Side-chain substitutions in a minibinder against a bacterial thioesterase

Target, a bacterial thioesterase: MAQLSALPLYSQQTIPVDYLDAMGHMNVRWYMALFDNATWRFFEAVGLDGGYFQRCHAGGFALKQFIHYWNEVQAGHTVSVRTRVVGRSDRRFHFMHFLINETTGQVAAGLESLGTHADLRLRKSSPLPPEIAERLDAHLQRDSGLDWEAPVCGVISV

Starting binder: GDEFFYVEVEISGRVSKEQARKIMRAFSKFADEEDDDDYMILFNYSGNRDGDDYSSLSVKIKDYDGYLSDELLELIEDLQKDFGLPLSYWLDS

A model of the two together, with the target as the first chain:
């Protein structure tokens, strides 16, 4: 928990009863939904926002993901998502989201994701604009200075 | 152009962590060699944190181009033979 506080926070939400399964725990479908919302916030922070995508006919697409389910979540728990940048190439970006249960102090889940920038007119991957790549590099530089290793799965790379 | 089809591969039964890593590496390499813009792969490997050797592996593959490739089917068949595991897959559109 304390080691994750250095990472940017991209979402926070109190879990409603509507998210529960029959056993009284948050249904697994909502973990990915929470991560998807955080991905949009992360994209906005680096310049991959809706205005950019529309103006430049561009998109961001997931290529590989690894999801961890570590601890269950209950209604009334407040959870947050914080994100670590792991690496990038000329067009790909590798990052990891952590779903943190602020109520219990546990890390509930993690999503390791590899995405690509794409040109929607050509319908294929395309290089990141320099200003977006620079923002990704700033996040990467900060996150690489942390004294802990991101728990990457070992089969996803840029 | 904007339609997405996917193949869902779910490995039934238990796999060791080493088997799971080998399987995941095979799919990851396949995606890289087949121009990895064509596929989205979601891995989930769940295991007992207390050292139980038995776990389950889920691999979900989405084909952004909407075509089921023969090469993907061959990979699935090869993995089934190599590990002796039941694999199932289906096409969803």
């Amino acid at each position: 928990m304390a080691q994750l506080s250095a990472l940017p926070l991209y979402s926070q939400q109190t879990i409603p009863v509507d998210y529960l399964d029959a056993m009284g725990h948050m249904n697994v479908r909502w973990y990915m939904a929470l991560f998807d919302n955080a991905t949009w916030r992360f994209f906005e922070a680096v310049g991959l926002d809706g205005g950019y995508f529309q103006r430049c006919h561009a998109g961001g697409f997931a290529l590989k993901q690894f999801i961890h389910y570590w601890n269950e979540v209950q209604a009334g728990h407040t959870v947050s998502v914080r994100t670590r940048v792991v690496g990038r190439s000329d067009r790909r970006f590798h990052f990891m989201h952590f779903l943190i249960n602020e109520t219990t102090g546990q890390v509930a889940a993690g999503l390791e994701s590899l995405g690509t920038h794409a040109d929607l007119r050509l319908r294929k991957s395309s290089p990141l604009p320099p200003e977006i790549a620079e923002r990704l590099d700033a996040h990467l530089q900060r996150d690489s200075g942390l004294d802990w290793e991101a728990p990457v799965c070992g089969v996803i790379s840029v | 152009g904007d339609e997405f089809f996917y193949v869902e591969v779910e490995i039934s039964g238990r796999v060791s962590k080493e088997q799971a890593r080998k399987i995941m590496r095979a799919f990851s390499k396949f995606a890289d060699e087949e121009d990895d813009d064509d596929y989205m792969i979601l891995f989930n490997y769940s295991g007992n944190r207390d050292g139980d050797d038995y776990s389950s592996l889920s691999v979900k593959i989405k084909d952004y181009d909407g075509y089921l490739s023969d090469e993907l089917l061959e990979l699935i068949e090869d993995l089934q033979k190599d590990f002796g595991l039941p694999l199932s897959y289906w096409l969803d559109s």

All structures and outcomes here come from computed predictions, not from measurements.

1. Binder Ser28, in the first helix, hydrogen-bonds to target Lys64 and the backbone of target Val155. What does Ser28Tyr do? Prediction: Computed affinity falls sharply, and the variant cannot be placed reliably on the target. The ring is probably too large for the space serine occupies.

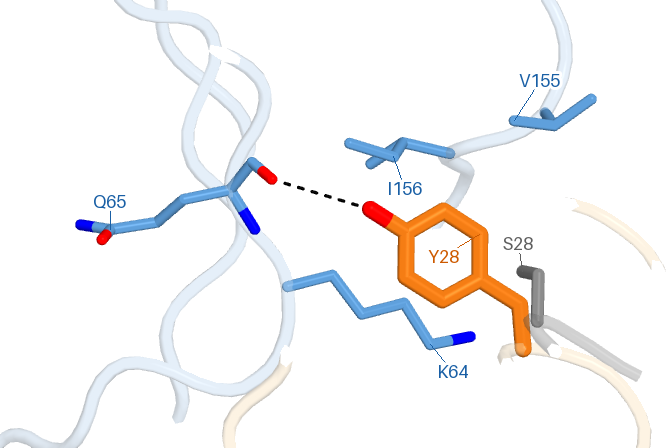
Ser28Tyr, with the old side chain gray, the new one orange, and target Lys64, Gln65, Val155 and Ile156 blue. Each close-up shows one of several predicted models, with close polar atoms joined by dashes; the text follows the consensus of the predictions, so the two can differ.

2. Binder Gly1 only grazes target Arg123. How does Gly1Asp fare? Prediction: The substitution is computed to be unfavorable. Aspartate finds no lasting partner. Binder Arg49 gains contact with target Trp70, but hydrogen bonds to target Ser125 and Ile67 disappear. The local contacts do not explain these distant changes.

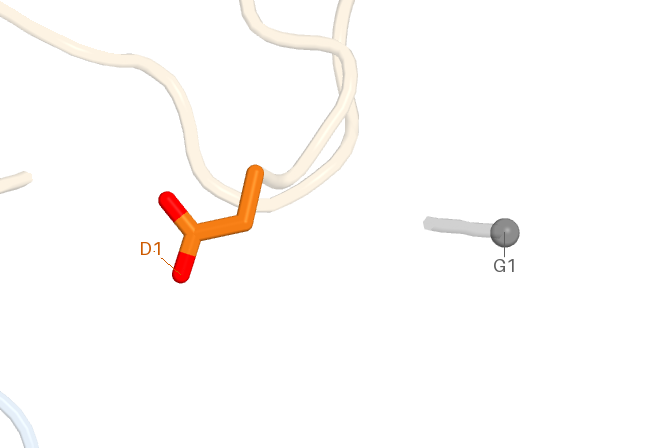
Gly1Asp in the binder.

3. Binder Tyr39, in the second strand, brushes target Ala62 and Leu63. What follows when Tyr39Phe removes its hydroxyl? Prediction: Modelled affinity is lower. Phenylalanine only skims target Leu63, and binder Asn44 loses its hydrogen bond to the backbone of target Ile67. Why the hydroxyl matters is unclear.

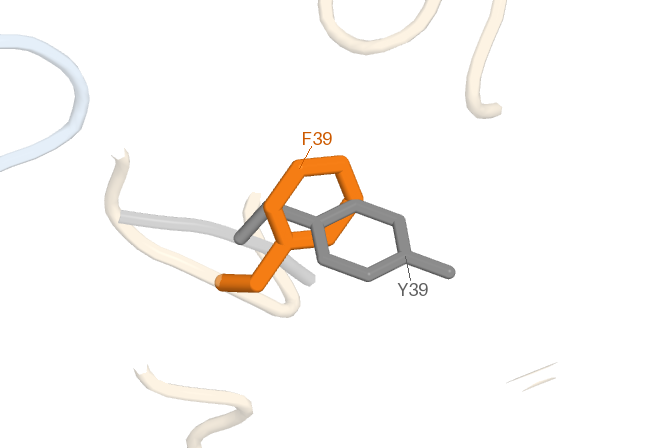
Tyr39Phe in the binder.

4. Binder Asp36 lies in a loop, without a consistent target partner. What is the effect of Asp36Phe? Prediction: It is expected to diminish binding greatly. No dependable bound arrangement emerges, so contacts offer no explanation. The loop may need a small or polar residue here to hold its shape.

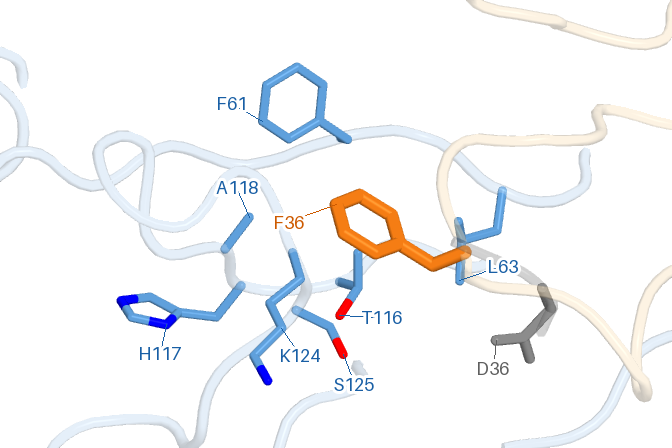
Asp36Phe, with target residues including Phe61, Leu63, Thr116 and Ser125.

5. What if Ser28Lys replaces the binder serine that bonds to target Lys64 and Val155? Prediction: Computed affinity drops steeply, and the modelled complex is uncertain. Like tyrosine, lysine probably overfills the site, and its charge may also repel target Lys64.

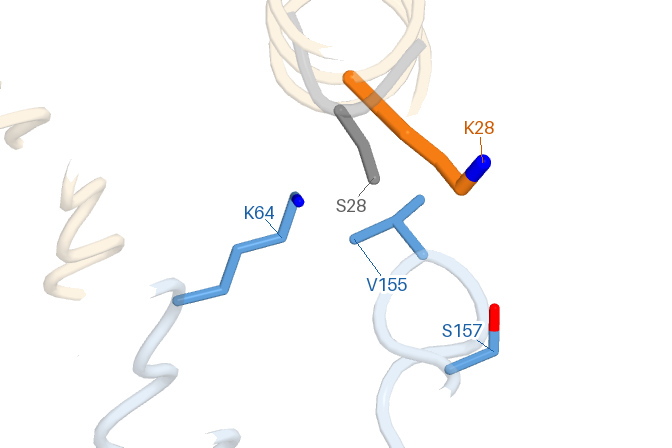
Ser28Lys, with target Lys64, Val155 and Ser157.

6. Binder Ala31, in the first helix, makes glancing contact with target Lys64. How does Ala31Thr compare with the current lead? Prediction: It is computed to be strongly unfavorable, leaving no trustworthy placement. Threonine's branched side chain suits helices less well and may crowd its neighbors.

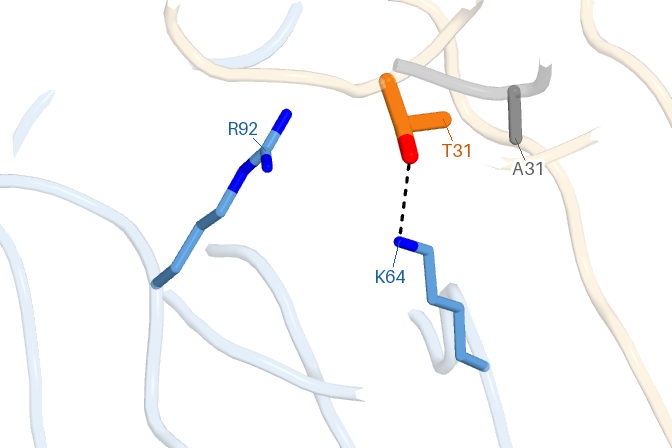
Ala31Thr, with target Lys64 and Arg92.

7. Binder Phe43, in the second strand, pairs its backbone with target Gln65 and Ile67 and rests against target Phe66 and Val155. What happens with Phe43Ser? Prediction: Modelled affinity falls. The binder shifts, serine only brushes target Ile67 and Tyr69, and binder Asp32 loses its salt bridge to target Arg92. The ring's packing probably holds the paired strands in position.

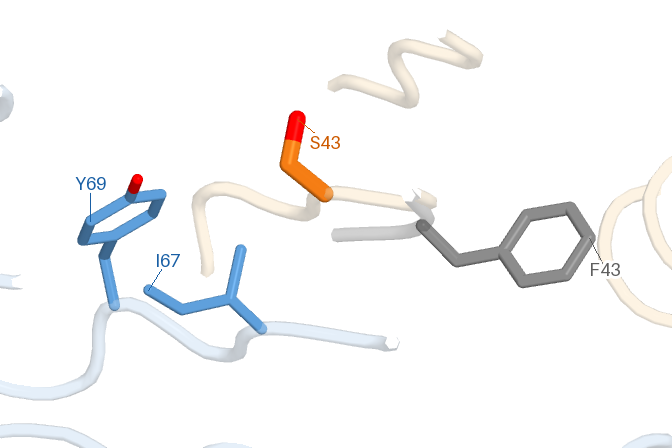
Phe43Ser, with target Ile67 and Tyr69.

8. Binder Ile41, on the same strand, forms backbone hydrogen bonds with target Leu63 and Gln65. What does Ile41Ser do? Prediction: Expected affinity is much lower. The binder moves, leaving serine in faint contact with target Ala62 and Leu63, and neighboring packing against target Ala62 and Met32 is lost. A branched, nonpolar side chain may keep the strand in shape for pairing.

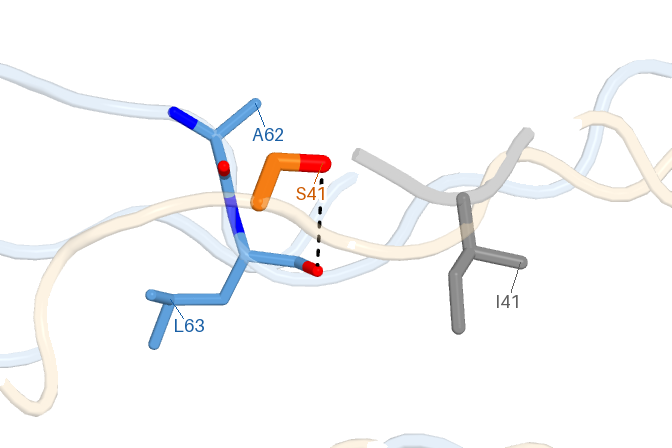
Ile41Ser, with target Ala62 and Leu63.

9. Ile41Glu puts a charge where the binder's isoleucine pairs with target Leu63 and Gln65. How does this variant fare? Prediction: It is expected to diminish binding severely, and no reliable complex is found. As with serine, the likely cause is the loss of a hydrophobic, strand-favoring residue.

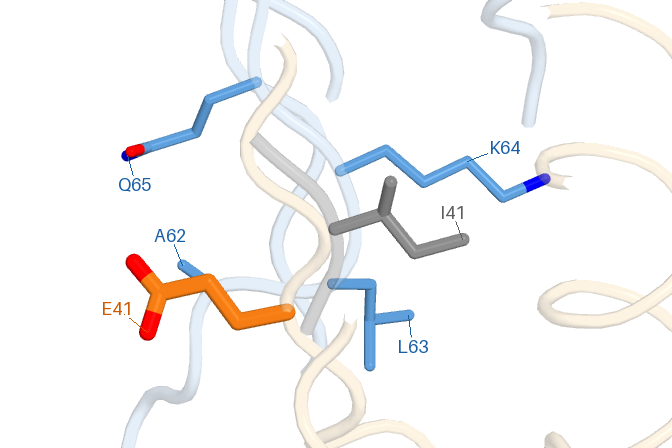
Ile41Glu, with target Ala62, Leu63, Lys64 and Gln65.

10. Phe43Tyr adds a hydroxyl to the binder ring lying against target Phe66 and Val155. What follows? Prediction: Computed affinity is about the same, and the current lead stays. Tyrosine keeps the backbone pairing and the contact with target Phe66, but not Val155. Binder Tyr45 gains contact with target His68, while binder Ser28 loses its hydrogen bonds to target Lys64. Either aromatic ring seems able to support the strand.

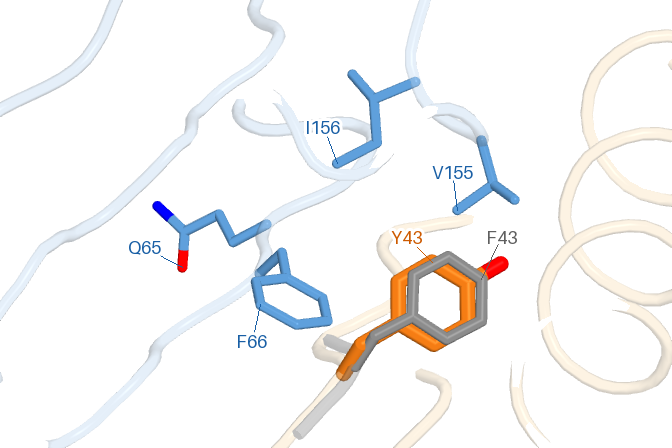
Phe43Tyr, with target Gln65, Phe66, Val155 and Ile156.

11. Binder Ser46, in the loop after the second strand, has no persistent target contact. What is the effect of Ser46Pro? Prediction: It is expected to boost binding, and this variant becomes the current lead. Proline has no steady partner either, and binder Asn44 loses its packing against target Tyr69, so contacts do not explain the gain. Proline may stiffen the loop in a useful shape.

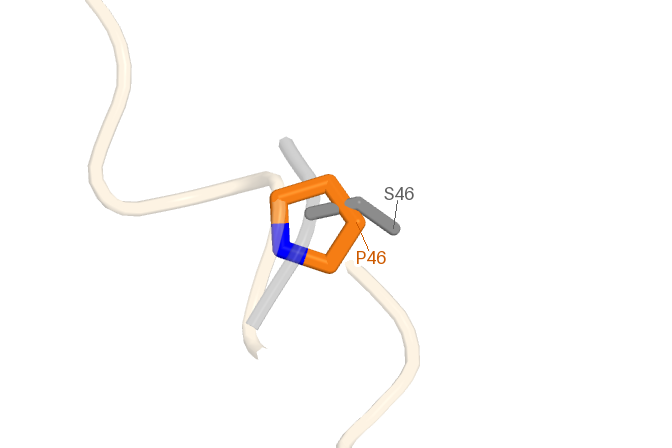
Ser46Pro in the binder.

12. In the current lead, binder Leu42 on the second strand lies against target Gln65 and Ile67. What does Leu42Met do? Prediction: The substitution is computed to be roughly neutral and is not kept. Methionine retains both contacts and also reaches target Met32 and Leu111. The cost of ordering a more flexible side chain may offset the extra packing.

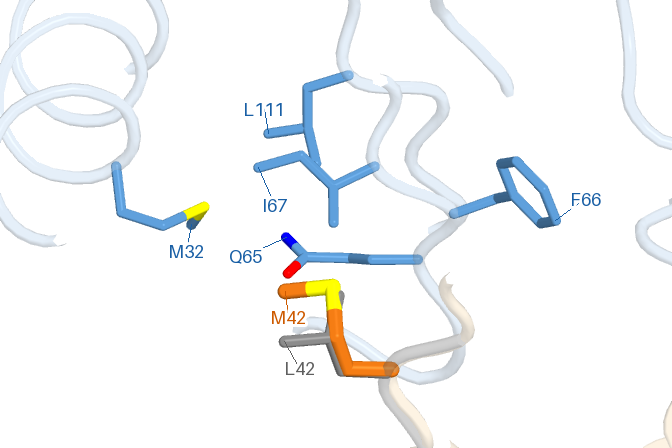
Leu42Met, with target Met32, Gln65, Phe66, Ile67 and Leu111.

13. What happens when Phe43Gln puts an amide in place of the binder ring that meets target Phe66 and Val155? Prediction: Modelled affinity falls far below that of the current lead. The binder repositions, with glutamine touching target Ile67 and hydrogen-bonding to target Tyr69. Its original backbone pairing is gone, as is the salt bridge from binder Asp32 to target Arg92. Together with serine and tyrosine, this suggests that a ring anchors the strand.

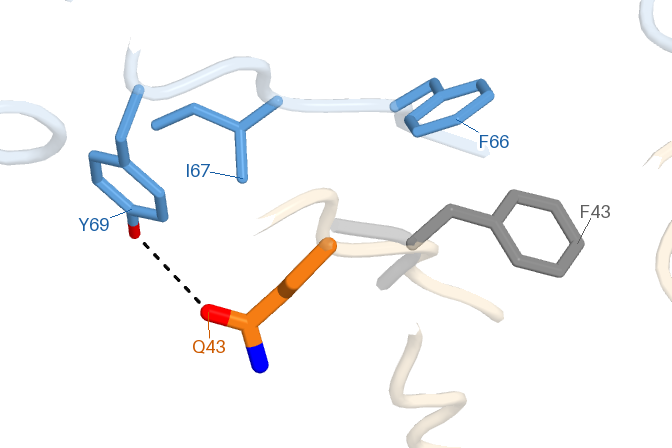
Phe43Gln, with target Phe66, Ile67 and Tyr69.

14. Binder Asp37, in the loop before the second strand, touches target Leu63, forms a salt bridge with target Arg92 and hydrogen-bonds to target Ser125. How does Asp37Met fare? Prediction: Computed affinity rises, and the substitution joins Ser46Pro in the current lead. Methionine nestles among target Phe61, Thr116, Ala118, Lys124 and Ser125. Binder Asp36 takes over the hydrogen bond to target Ser125, and binder Asn44 again touches target Tyr69. Covering this partly nonpolar patch probably outweighs the lost salt bridge.

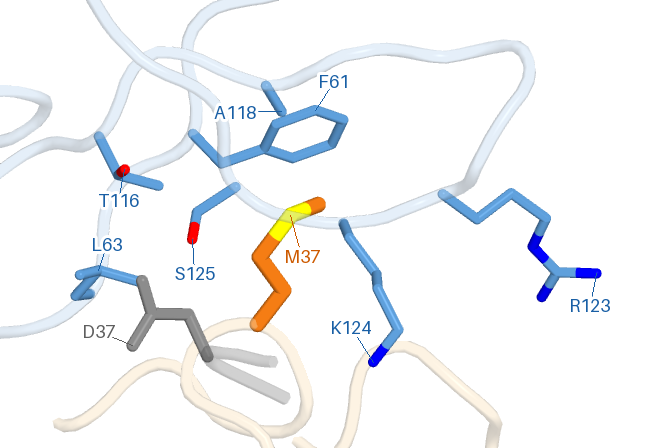
Asp37Met, with target residues including Phe61, Thr116, Ala118, Lys124 and Ser125.

15. Binder Asp32, in the first helix, forms salt bridges with target Lys64 and Arg92. What follows when Asp32Asn removes its charge? Prediction: Expected affinity hardly changes, so aspartate stays. Asparagine touches target Leu63 and makes a backbone hydrogen bond to target Arg92. Binder residues 36 and 37 lose contacts with target Ser125, but binder Glu34 bonds to target Arg92, and binder Asp35 to target Arg91 and Ser125. These new interactions may compensate.

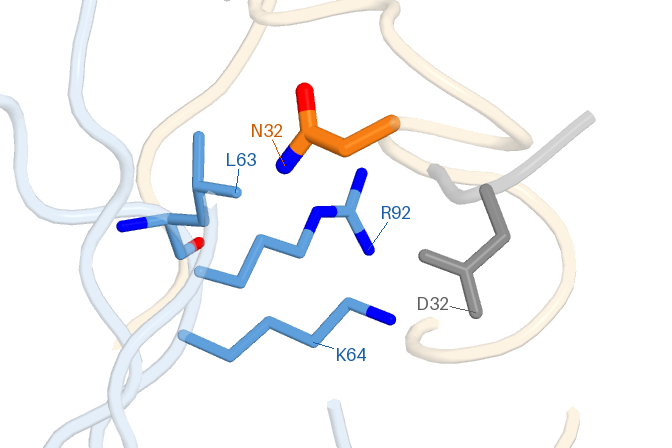
Asp32Asn, with target Leu63, Lys64 and Arg92.

16. Ile41Val shortens the binder residue whose backbone pairs with target Leu63 and Gln65. What is its effect? Prediction: Modelled affinity holds about level, and the current lead is retained. Valine preserves the pairing and touches target Lys64. Binder Arg25 gains contact with target Val155, while binder Phe43 loses contact with target Ile156. Unlike serine and glutamate, valine shares isoleucine's branched, nonpolar character, which seems to be what matters.

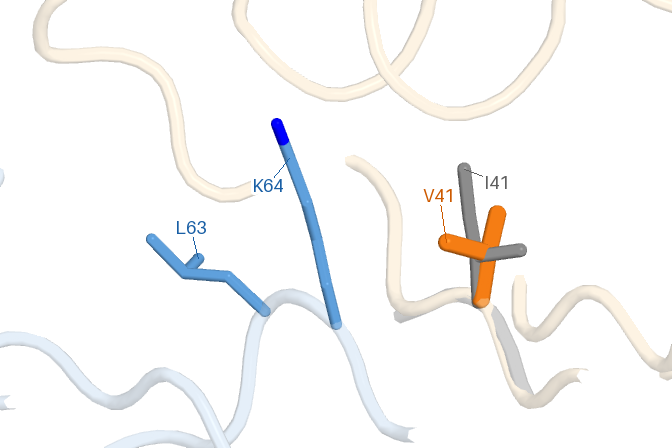
Ile41Val, with target Leu63 and Lys64.

The best design carries Ser46Pro and Asp37Met. Its interface is modelled with confidence, and its predicted affinity is much higher than that of the starting binder.

Final binder: GDEFFYVEVEISGRVSKEQARKIMRAFSKFADEEDDMDYMILFNYPGNRDGDDYSSLSVKIKDYDGYLSDELLELIEDLQKDFGLPLSYWLDS

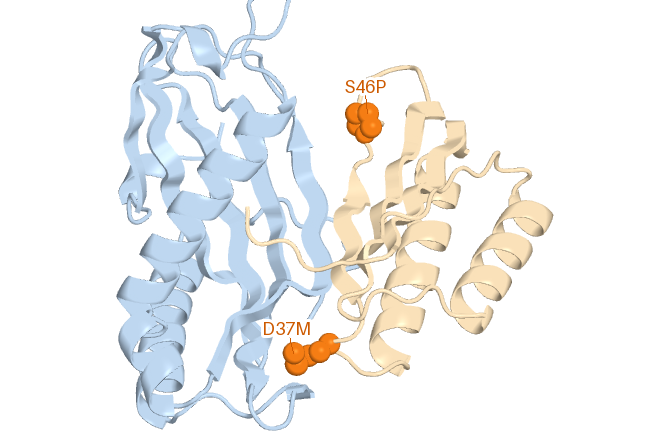
The final complex, with the target pale blue, the binder pale orange, and the side chains of binder Met37 and Pro46 as orange spheres.

The predictions favor a binder strand that pairs with the backbone of target Leu63, Gln65 and Ile67. Along that strand, they prefer isoleucine or valine at position 41, accept leucine or methionine at 42, and call for an aromatic ring at 43 against target Phe66. In the binder's helix, they favor small residues, serine at 28 and alanine at 31, while position 32 accepts aspartate or asparagine near target Arg92. In its loops, they favor methionine at 37, covering the patch around target Phe61 and Ala118, and proline at 46.

The binder changes to avoid, by these predictions, are bulk at 28, threonine at 31, and polar, nonaromatic residues at 41 or 43. Sparse target contact does not make a position free to change, since Gly1Asp, Tyr39Phe and especially Asp36Phe are all computed to be unfavorable.